Client: What surface of the target, the transcription antitermination protein NusB from Alphaproteobacteria, does this minibinder cover?

Target sequence: MVEPKKPFMRKPPPKTGDKKPGDRKANRRGAARLAAVQALYQMDIGGAGIDDTFAEFESHWIGNEVEGDQYLPAEAAFFRDIVSGVVRDQTKLDPLIDEALAKGWPLARIDAIIRAVMRAGAYELEHRKDIPARVVVSEYVDVAHAFVEKDETGMVNAVLDQIARQFRADEFTK

Starting binder: SEKERQEKALRHLERLREIVERNRGKLSDEDYKALLKAIKETEEAVGDPEVNVFVAIANILYAIMVLVMKGQ

Predicted complex (target, then binder):
Amino acid sequence: MVEPKKPFMRKPPPKTGDKKPGDRKANRRGAARLAAVQALYQMDIGGAGIDDTFAEFESHWIGNEVEGDQYLPAEAAFFRDIVSGVVRDQTKLDPLIDEALAKGWPLARIDAIIRAVMRAGAYELEHRKDIPARVVVSEYVDVAHAFVEKDETGMVNAVLDQIARQFRADEFTK
Amino acid sequence: SEKERQEKALRHLERLREIVERNRGKLSDEDYKALLKAIKETEEAVGDPEVNVFVAIANILYAIMVLVMKGQ
Repeated sequence: MVEPKKPFMRKPPPKTGDKKPGDRKANRRGAARLAAVQALYQMDIGGAGIDDTFAEFESHWIGNEVEGDQYLPAEAAFFRDIVSGVVRDQTKLDPLIDEALAKGWPLARIDAIIRAVMRAGAYELEHRKDIPARVVVSEYVDVAHAFVEKDETGMVNAVLDQIARQFRADEFTK
Repeated sequence: SEKERQEKALRHLERLREIVERNRGKLSDEDYKALLKAIKETEEAVGDPEVNVFVAIANILYAIMVLVMKGQ
């Protein structure tokens, strides 16, 4: 896939307050999640392969790693983990998402943006037990909230909460 | 087919326009106009073999994500 001559990316995400190392790491994870959702969406709607998608994103997003903390190798690794993990695990994850969706709402028919969010969230809940489930769910609900109606963000929340309870029952027991 | 691919691209661009308009209150006038301009330019580039419109669509989505979340 040839790099486009008209990429639109004018402003970096605003930094949220303090510059402590822990706060910067959390912000970079949020940026990596957004990039992963964008990449999964692009692959879904445009049919690009994973290698071409990584080359595209890394040339735009990580090409300035010499200049700053926003393009650290750990952030790039987190991005690659999510995208490759969804692609690898999709045959396992998609049925779980589909089961959690309301009757009559197959995964293939929901909004492509929401599908990308659900896939990324489901993967992270399966594979990143180092991050509390409620944090993962909250992060992906926030991503969805920017794009879709209130009912659809509620759907993301419900689907990911159900999947979280399946993968992480110990975090939800009383 | 190429016609189906172009129609798909236009549907996604219309979806992006809806998202921008839904979030008008979270966007500066400058950002709002820039996003709509990018969407319009991408619509006009549908069918141009030198422009990968699906990459442009995804980049506009990312820009919307960043700008709307900044306005929260």

Consultant: It covers a largely nonpolar helical face, including the target's L34, Y41, I45, I113 and F147, and part of the N-terminal loop around F8. The binder's helix 3 supplies most contacts, with helix 1 alongside. All structures and binding effects here are computed, not measured.

Client: What does D31W do? In helix 2, D31 has no steady target contact.

Consultant: It is expected to hurt. The tryptophan only grazes target K11, and although binder N59 and Y62 gain packing, R22 loses a hydrogen bond to the target's V148 backbone. The exposed ring may gain too little in return. The starting design remains the incumbent, the best so far.

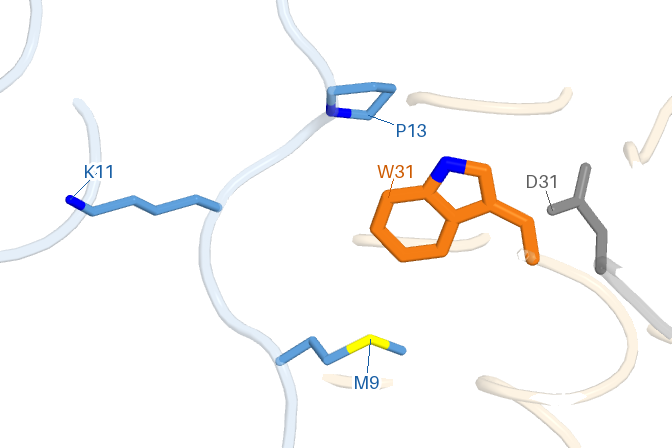
D31W near target M9, K11 and P13, with the old side chain gray, the new one orange and target residues blue. Each close-up shows one of several predicted models, with close polar atoms joined by dashes; the description keeps to bonds found in a majority of the models.

Client: And E50W? This loop glutamate also makes no lasting contact.

Consultant: That design is a better predicted binder and becomes the incumbent. W50 merely brushes target V2, too little to explain the gain.

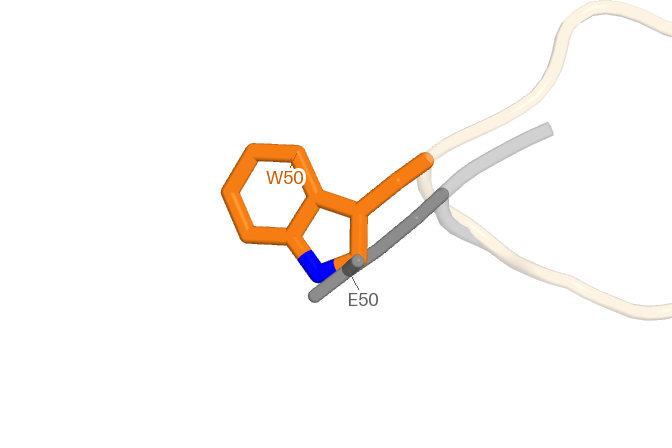
E50W, with no target residue close enough to draw.

Client: With W50 in place, what about H12I? In helix 1, H12 hydrogen-bonds to target Y41 and packs against Y41 and I45.

Consultant: It is predicted to be very damaging and is dropped. Isoleucine hardly reaches Y41, and binder R22 loses its bond to the V148 backbone. A branched aliphatic side chain probably cannot replace the flat, polar ring.

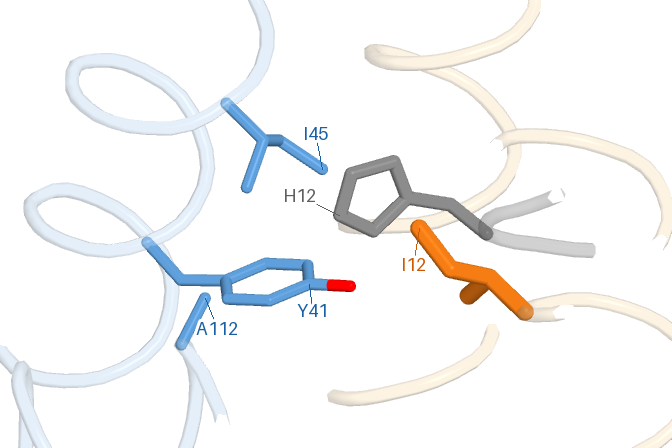
H12I beside target Y41, I45 and A112.

Client: I19, also in helix 1, rests on target F147. How does I19L fare?

Consultant: It is expected to reduce affinity sharply, so I19 stays. No reliable binding arrangement emerges. Leucine is similarly hydrophobic but branches farther out, so shape may matter here.

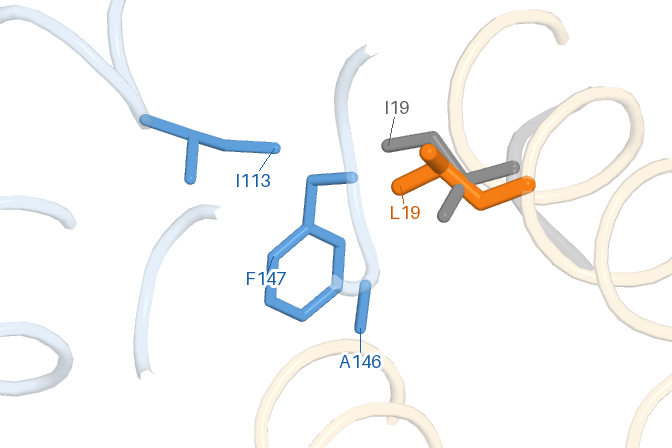
I19L near target I113, A146 and F147.

Client: What about N59I in helix 3? N59 packs on target F8 and hydrogen-bonds to Q38.

Consultant: This is a far poorer predicted binder and is set aside. Its placement on the target is uncertain. Isoleucine cannot make that hydrogen bond, which plausibly contributes.

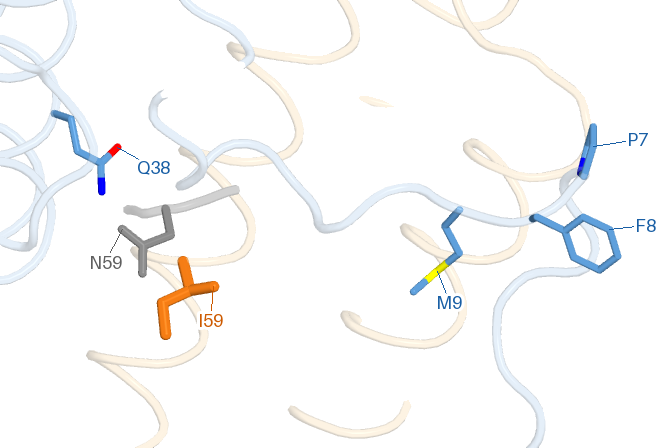
N59I among target P7, F8, M9 and Q38.

Client: Suppose R22Q and V53I come together. In helix 1, R22 bonds to the backbone of target A146, F147 and V148 and packs on V148 and E149. V53, in helix 3, has no steady contact.

Consultant: The pair is predicted to be advantageous, giving a new incumbent. Q22 just skims target F147, and I53 stays clear of the target. Binder V55 gains packing on target Q42, while H12 loses its packing on Y41. The contacts don't explain the gain, and neither mutation can be credited alone, but the arginine's bonds appear dispensable in this combination.

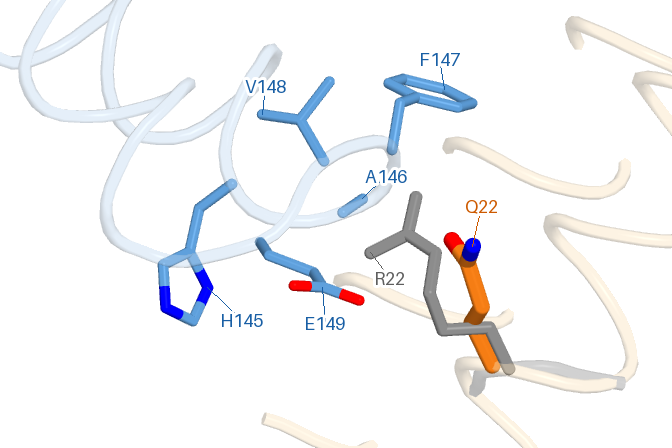
R22Q near target H145, A146, F147, V148 and E149.

Client: On that background, what does A45S do? The binder's A45, in helix 2, has no regular partner on the target.

Consultant: It is predicted to be harmless, with no real gain, so it is not kept. Binder H12 regains packing on Y41, but the serine makes no steady contact, which probably accounts for the indifference.

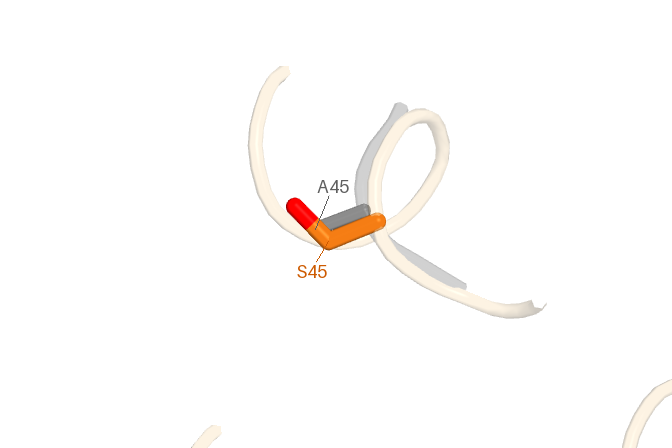
A45S, with no target residue within drawing range.

Client: And H12M with M65E? H12 bonds to target Y41 and packs on I45; M65, in helix 3, lies against target L34 and F147.

Consultant: Together they are expected to hurt badly, and the incumbent stands. The complex cannot be modelled with confidence. Losing the histidine or putting charge on a nonpolar patch could each be responsible.

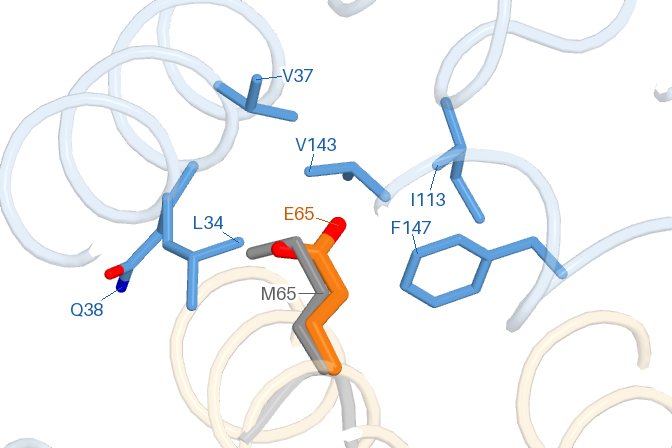
M65E, laid onto the earlier design's pose, among target L34, V37, Q38, I113, V143 and F147.

Client: Take R15S with N59L. In helix 1, R15 forms a salt bridge with target D111 and bonds to the F147 backbone. N59 now bonds to target Q38 and the F8 backbone, and packs on F8.

Consultant: That combination is predicted to be highly harmful and is discarded. No dependable pose results. Serine is short and uncharged, and leucine has no polar group, so either could cost important bonds.

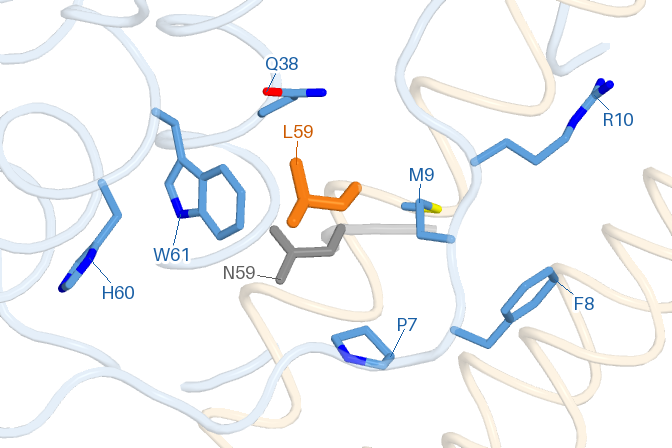
N59L near target P7, F8, M9, R10, Q38, H60 and W61.

Client: What of A56S? This helix 3 alanine lightly touches target P7.

Consultant: It is predicted to be tolerated, leaving the incumbent unchanged. Serine packs on P7, so there seems to be room for a hydroxyl but little reward for it.

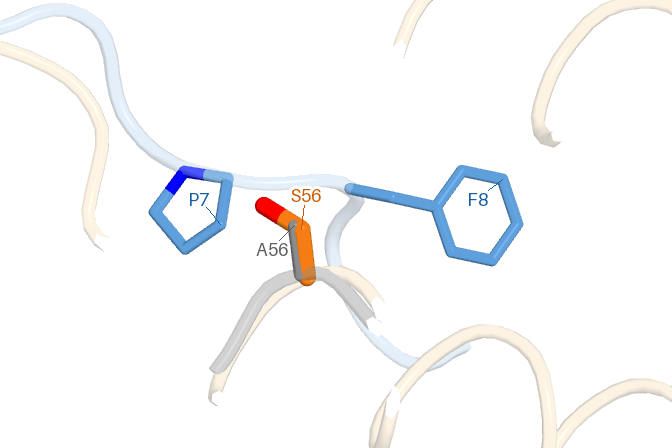
A56S beside target P7 and F8.

Client: How about D48N with N59T? D48 is a loop residue without steady contacts, and N59 holds target F8 and Q38.

Consultant: The design is a much poorer predicted binder and is not adopted. N48 stays off the target. T59 packs on target F8 and R10 but makes neither of asparagine's hydrogen bonds. That loss is the likelier cause, though D48N is not separated from it.

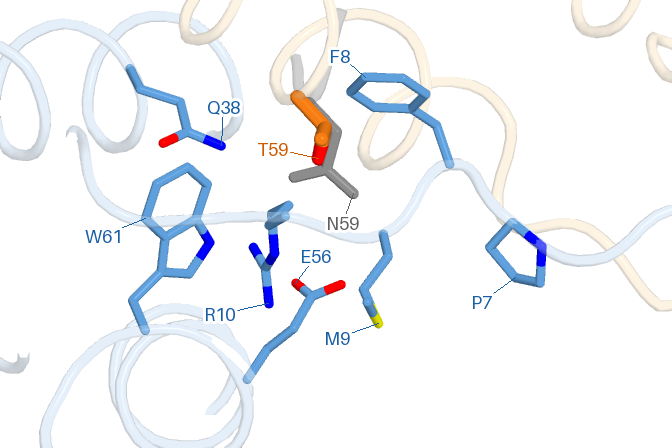
N59T near target P7, F8, M9, R10, Q38, E56 and W61.

Client: What happens with H12Q, given the histidine's bond to target Y41 and packing on I45?

Consultant: It is expected to reduce affinity greatly, so histidine stays. Yet glutamine keeps the bond and packs on both Y41 and I45; the only contact lost is between binder M69 and target D142. That hardly explains the drop. Perhaps the ring's shape and rigidity matter, since a hydrogen bond alone seems insufficient.

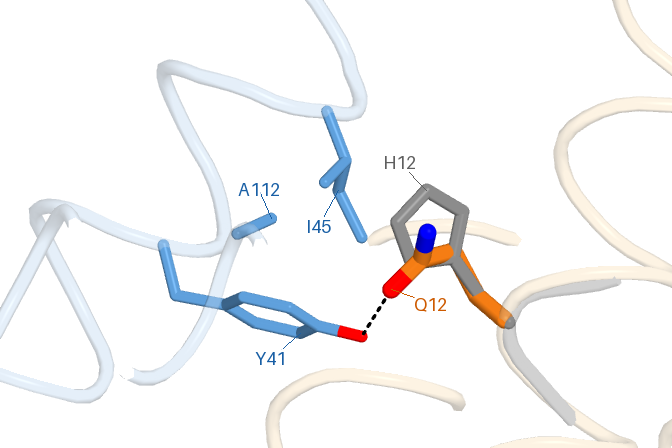
H12Q beside target Y41, I45 and A112.

Client: And R15E, at the arginine that pairs with target D111 and the F147 backbone?

Consultant: It is predicted to be severely damaging and is rejected. Glutamate puts a negative charge close to D111, probably turning attraction into repulsion. Binder H12 also loses its bond to Y41, and V55 its packing on Q42, suggesting a wider disturbance.

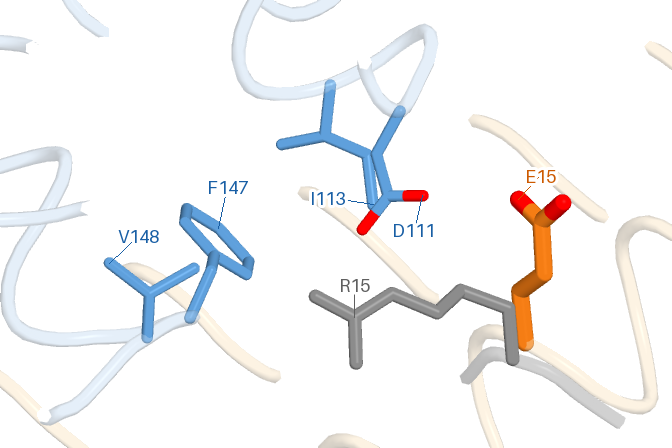
R15E near target D111, I113, F147 and V148.

Client: What does H12M do alone, replacing the ring that contacts target Y41 and I45?

Consultant: It is expected to hurt considerably and is not kept. The binder's position becomes uncertain. Isoleucine, glutamine and methionine all fall short, which suggests a need for histidine's combination of ring and polarity. H12M could also account for the earlier result with M65E, leaving that glutamate's own effect unknown.

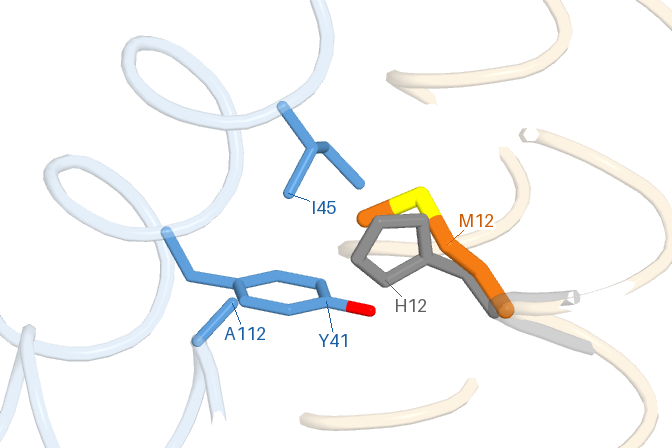
H12M, laid onto the earlier design's pose, beside target Y41, I45 and A112.

Client: L61, in helix 3, packs against target Y41, I113 and F147. What about L61E?

Consultant: A far poorer predicted binder results, so leucine remains. There is no trustworthy model of the complex. Burying a carboxylate among those largely nonpolar side chains would probably cost hydration without supplying a charged partner.

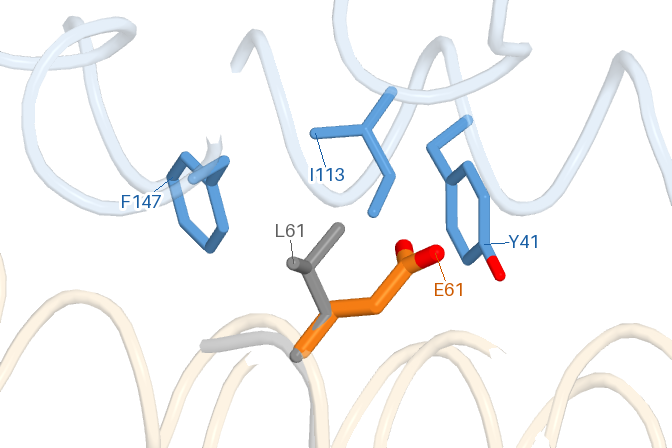
L61E, laid onto the earlier design's pose, facing target Y41, I113 and F147.

Client: And A34E? The binder's A34, in helix 2, makes no steady contact.

Consultant: It is expected to enhance affinity, and this design becomes the incumbent. E34 forms a salt bridge with target K11, and binder H12 packs on Y41 again. The longer, negative side chain likely helps secure the target's lysine-rich N-terminal loop.

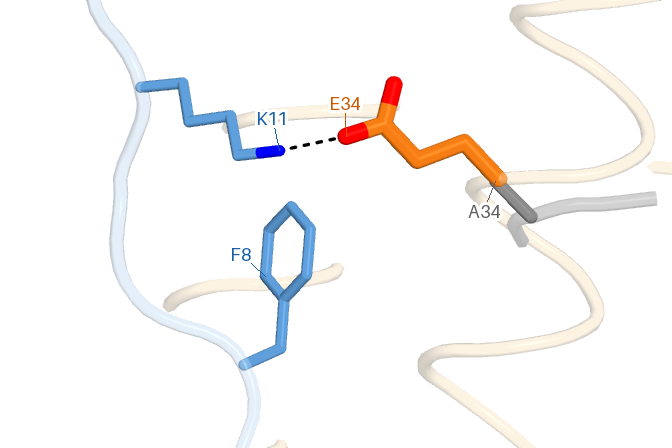
A34E near target F8 and K11.

Client: With E34 included, what about N59Q and L61G? N59 bonds to target Q38 and the F8 backbone and packs on F8 and R10; L61 sits against Y41, I113 and F147.

Consultant: The pair is predicted to be very harmful and is dropped. No clear binding mode appears. Glycine removes the packing and may loosen the helix, while glutamine may overreach asparagine's partners. Their contributions cannot be separated.

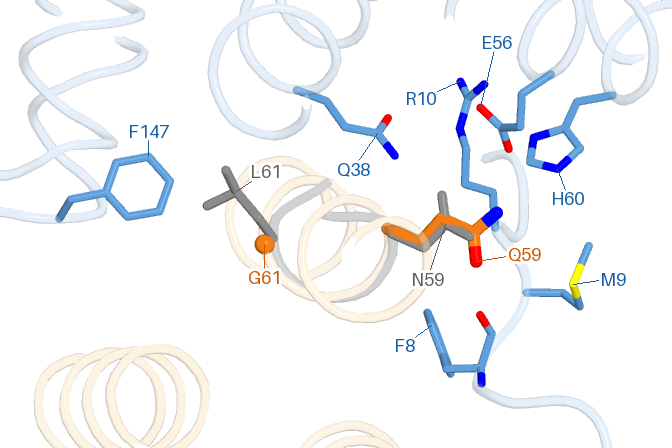
N59Q and L61G, laid onto the earlier design's pose, with target F8, M9, R10, Q38, E56, H60 and F147.

Client: How do L16Y and A63F fare? L16, in helix 1, grazes target I113, and A63, in helix 3, packs on target F8.

Consultant: They are expected to reduce affinity steeply, so the incumbent holds. The binder finds no well-defined placement. Either aromatic ring might crowd the interface or the binder's own core, but neither is isolated.

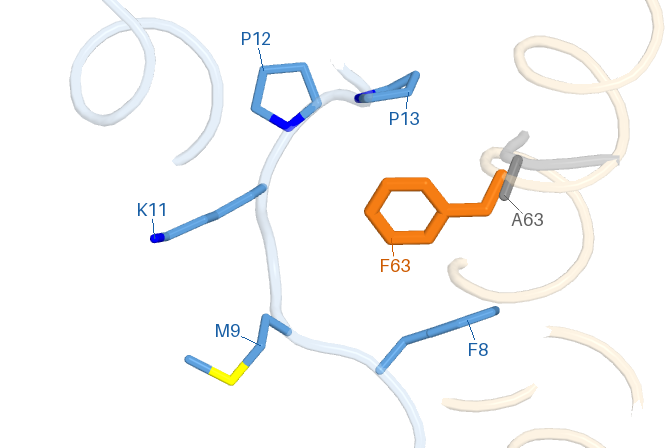
A63F near target F8, M9, K11, P12 and P13.

Client: Which design is best overall?

Consultant: The one carrying R22Q, A34E, E50W and V53I. It is a far better predicted binder than the start, with a confidently modelled interface in which W50 now packs on target P4.

Final binder: SEKERQEKALRHLERLREIVEQNRGKLSDEDYKELLKAIKETEEAVGDPWVNIFVAIANILYAIMVLVMKGQ

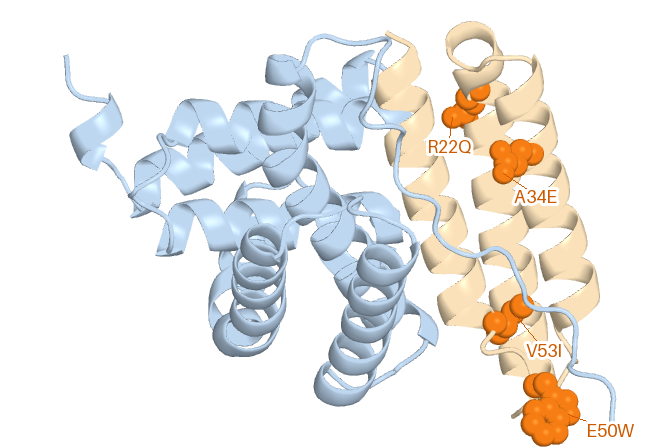
The final complex, with the target pale blue, the binder pale orange and side chains that differ from the start as orange spheres.

Client: So what does this target want from a binder?

Consultant: The predictions favor a closely fitted nonpolar center with specific polar contacts around it. On helix 3, that means leucine at 61 against target Y41, I113 and F147, and asparagine at 59 bonding to Q38 and the F8 backbone. Binder F54, Y62, M65 and M69 extend the packing, while A38, I60 and A63 meet target F8, though their individual importance is not established.

On helix 1, the predictions favor histidine at 12 against target Y41 and I45, isoleucine at 19 on F147, and a positive arginine at 15 facing D111. The gains come at the edges: glutamate at 34 for target K11, tryptophan at 50, and the Q22 and I53 pair. Serine at binder position 45 or 56 makes little difference.

Avoid negative charge at binder positions 15 and 61, tryptophan at 31, and aromatics at 16 and 63 together. Even modest substitutions at 12, 19 and 59 are risky, since every design altering one of them is predicted to bind much less well.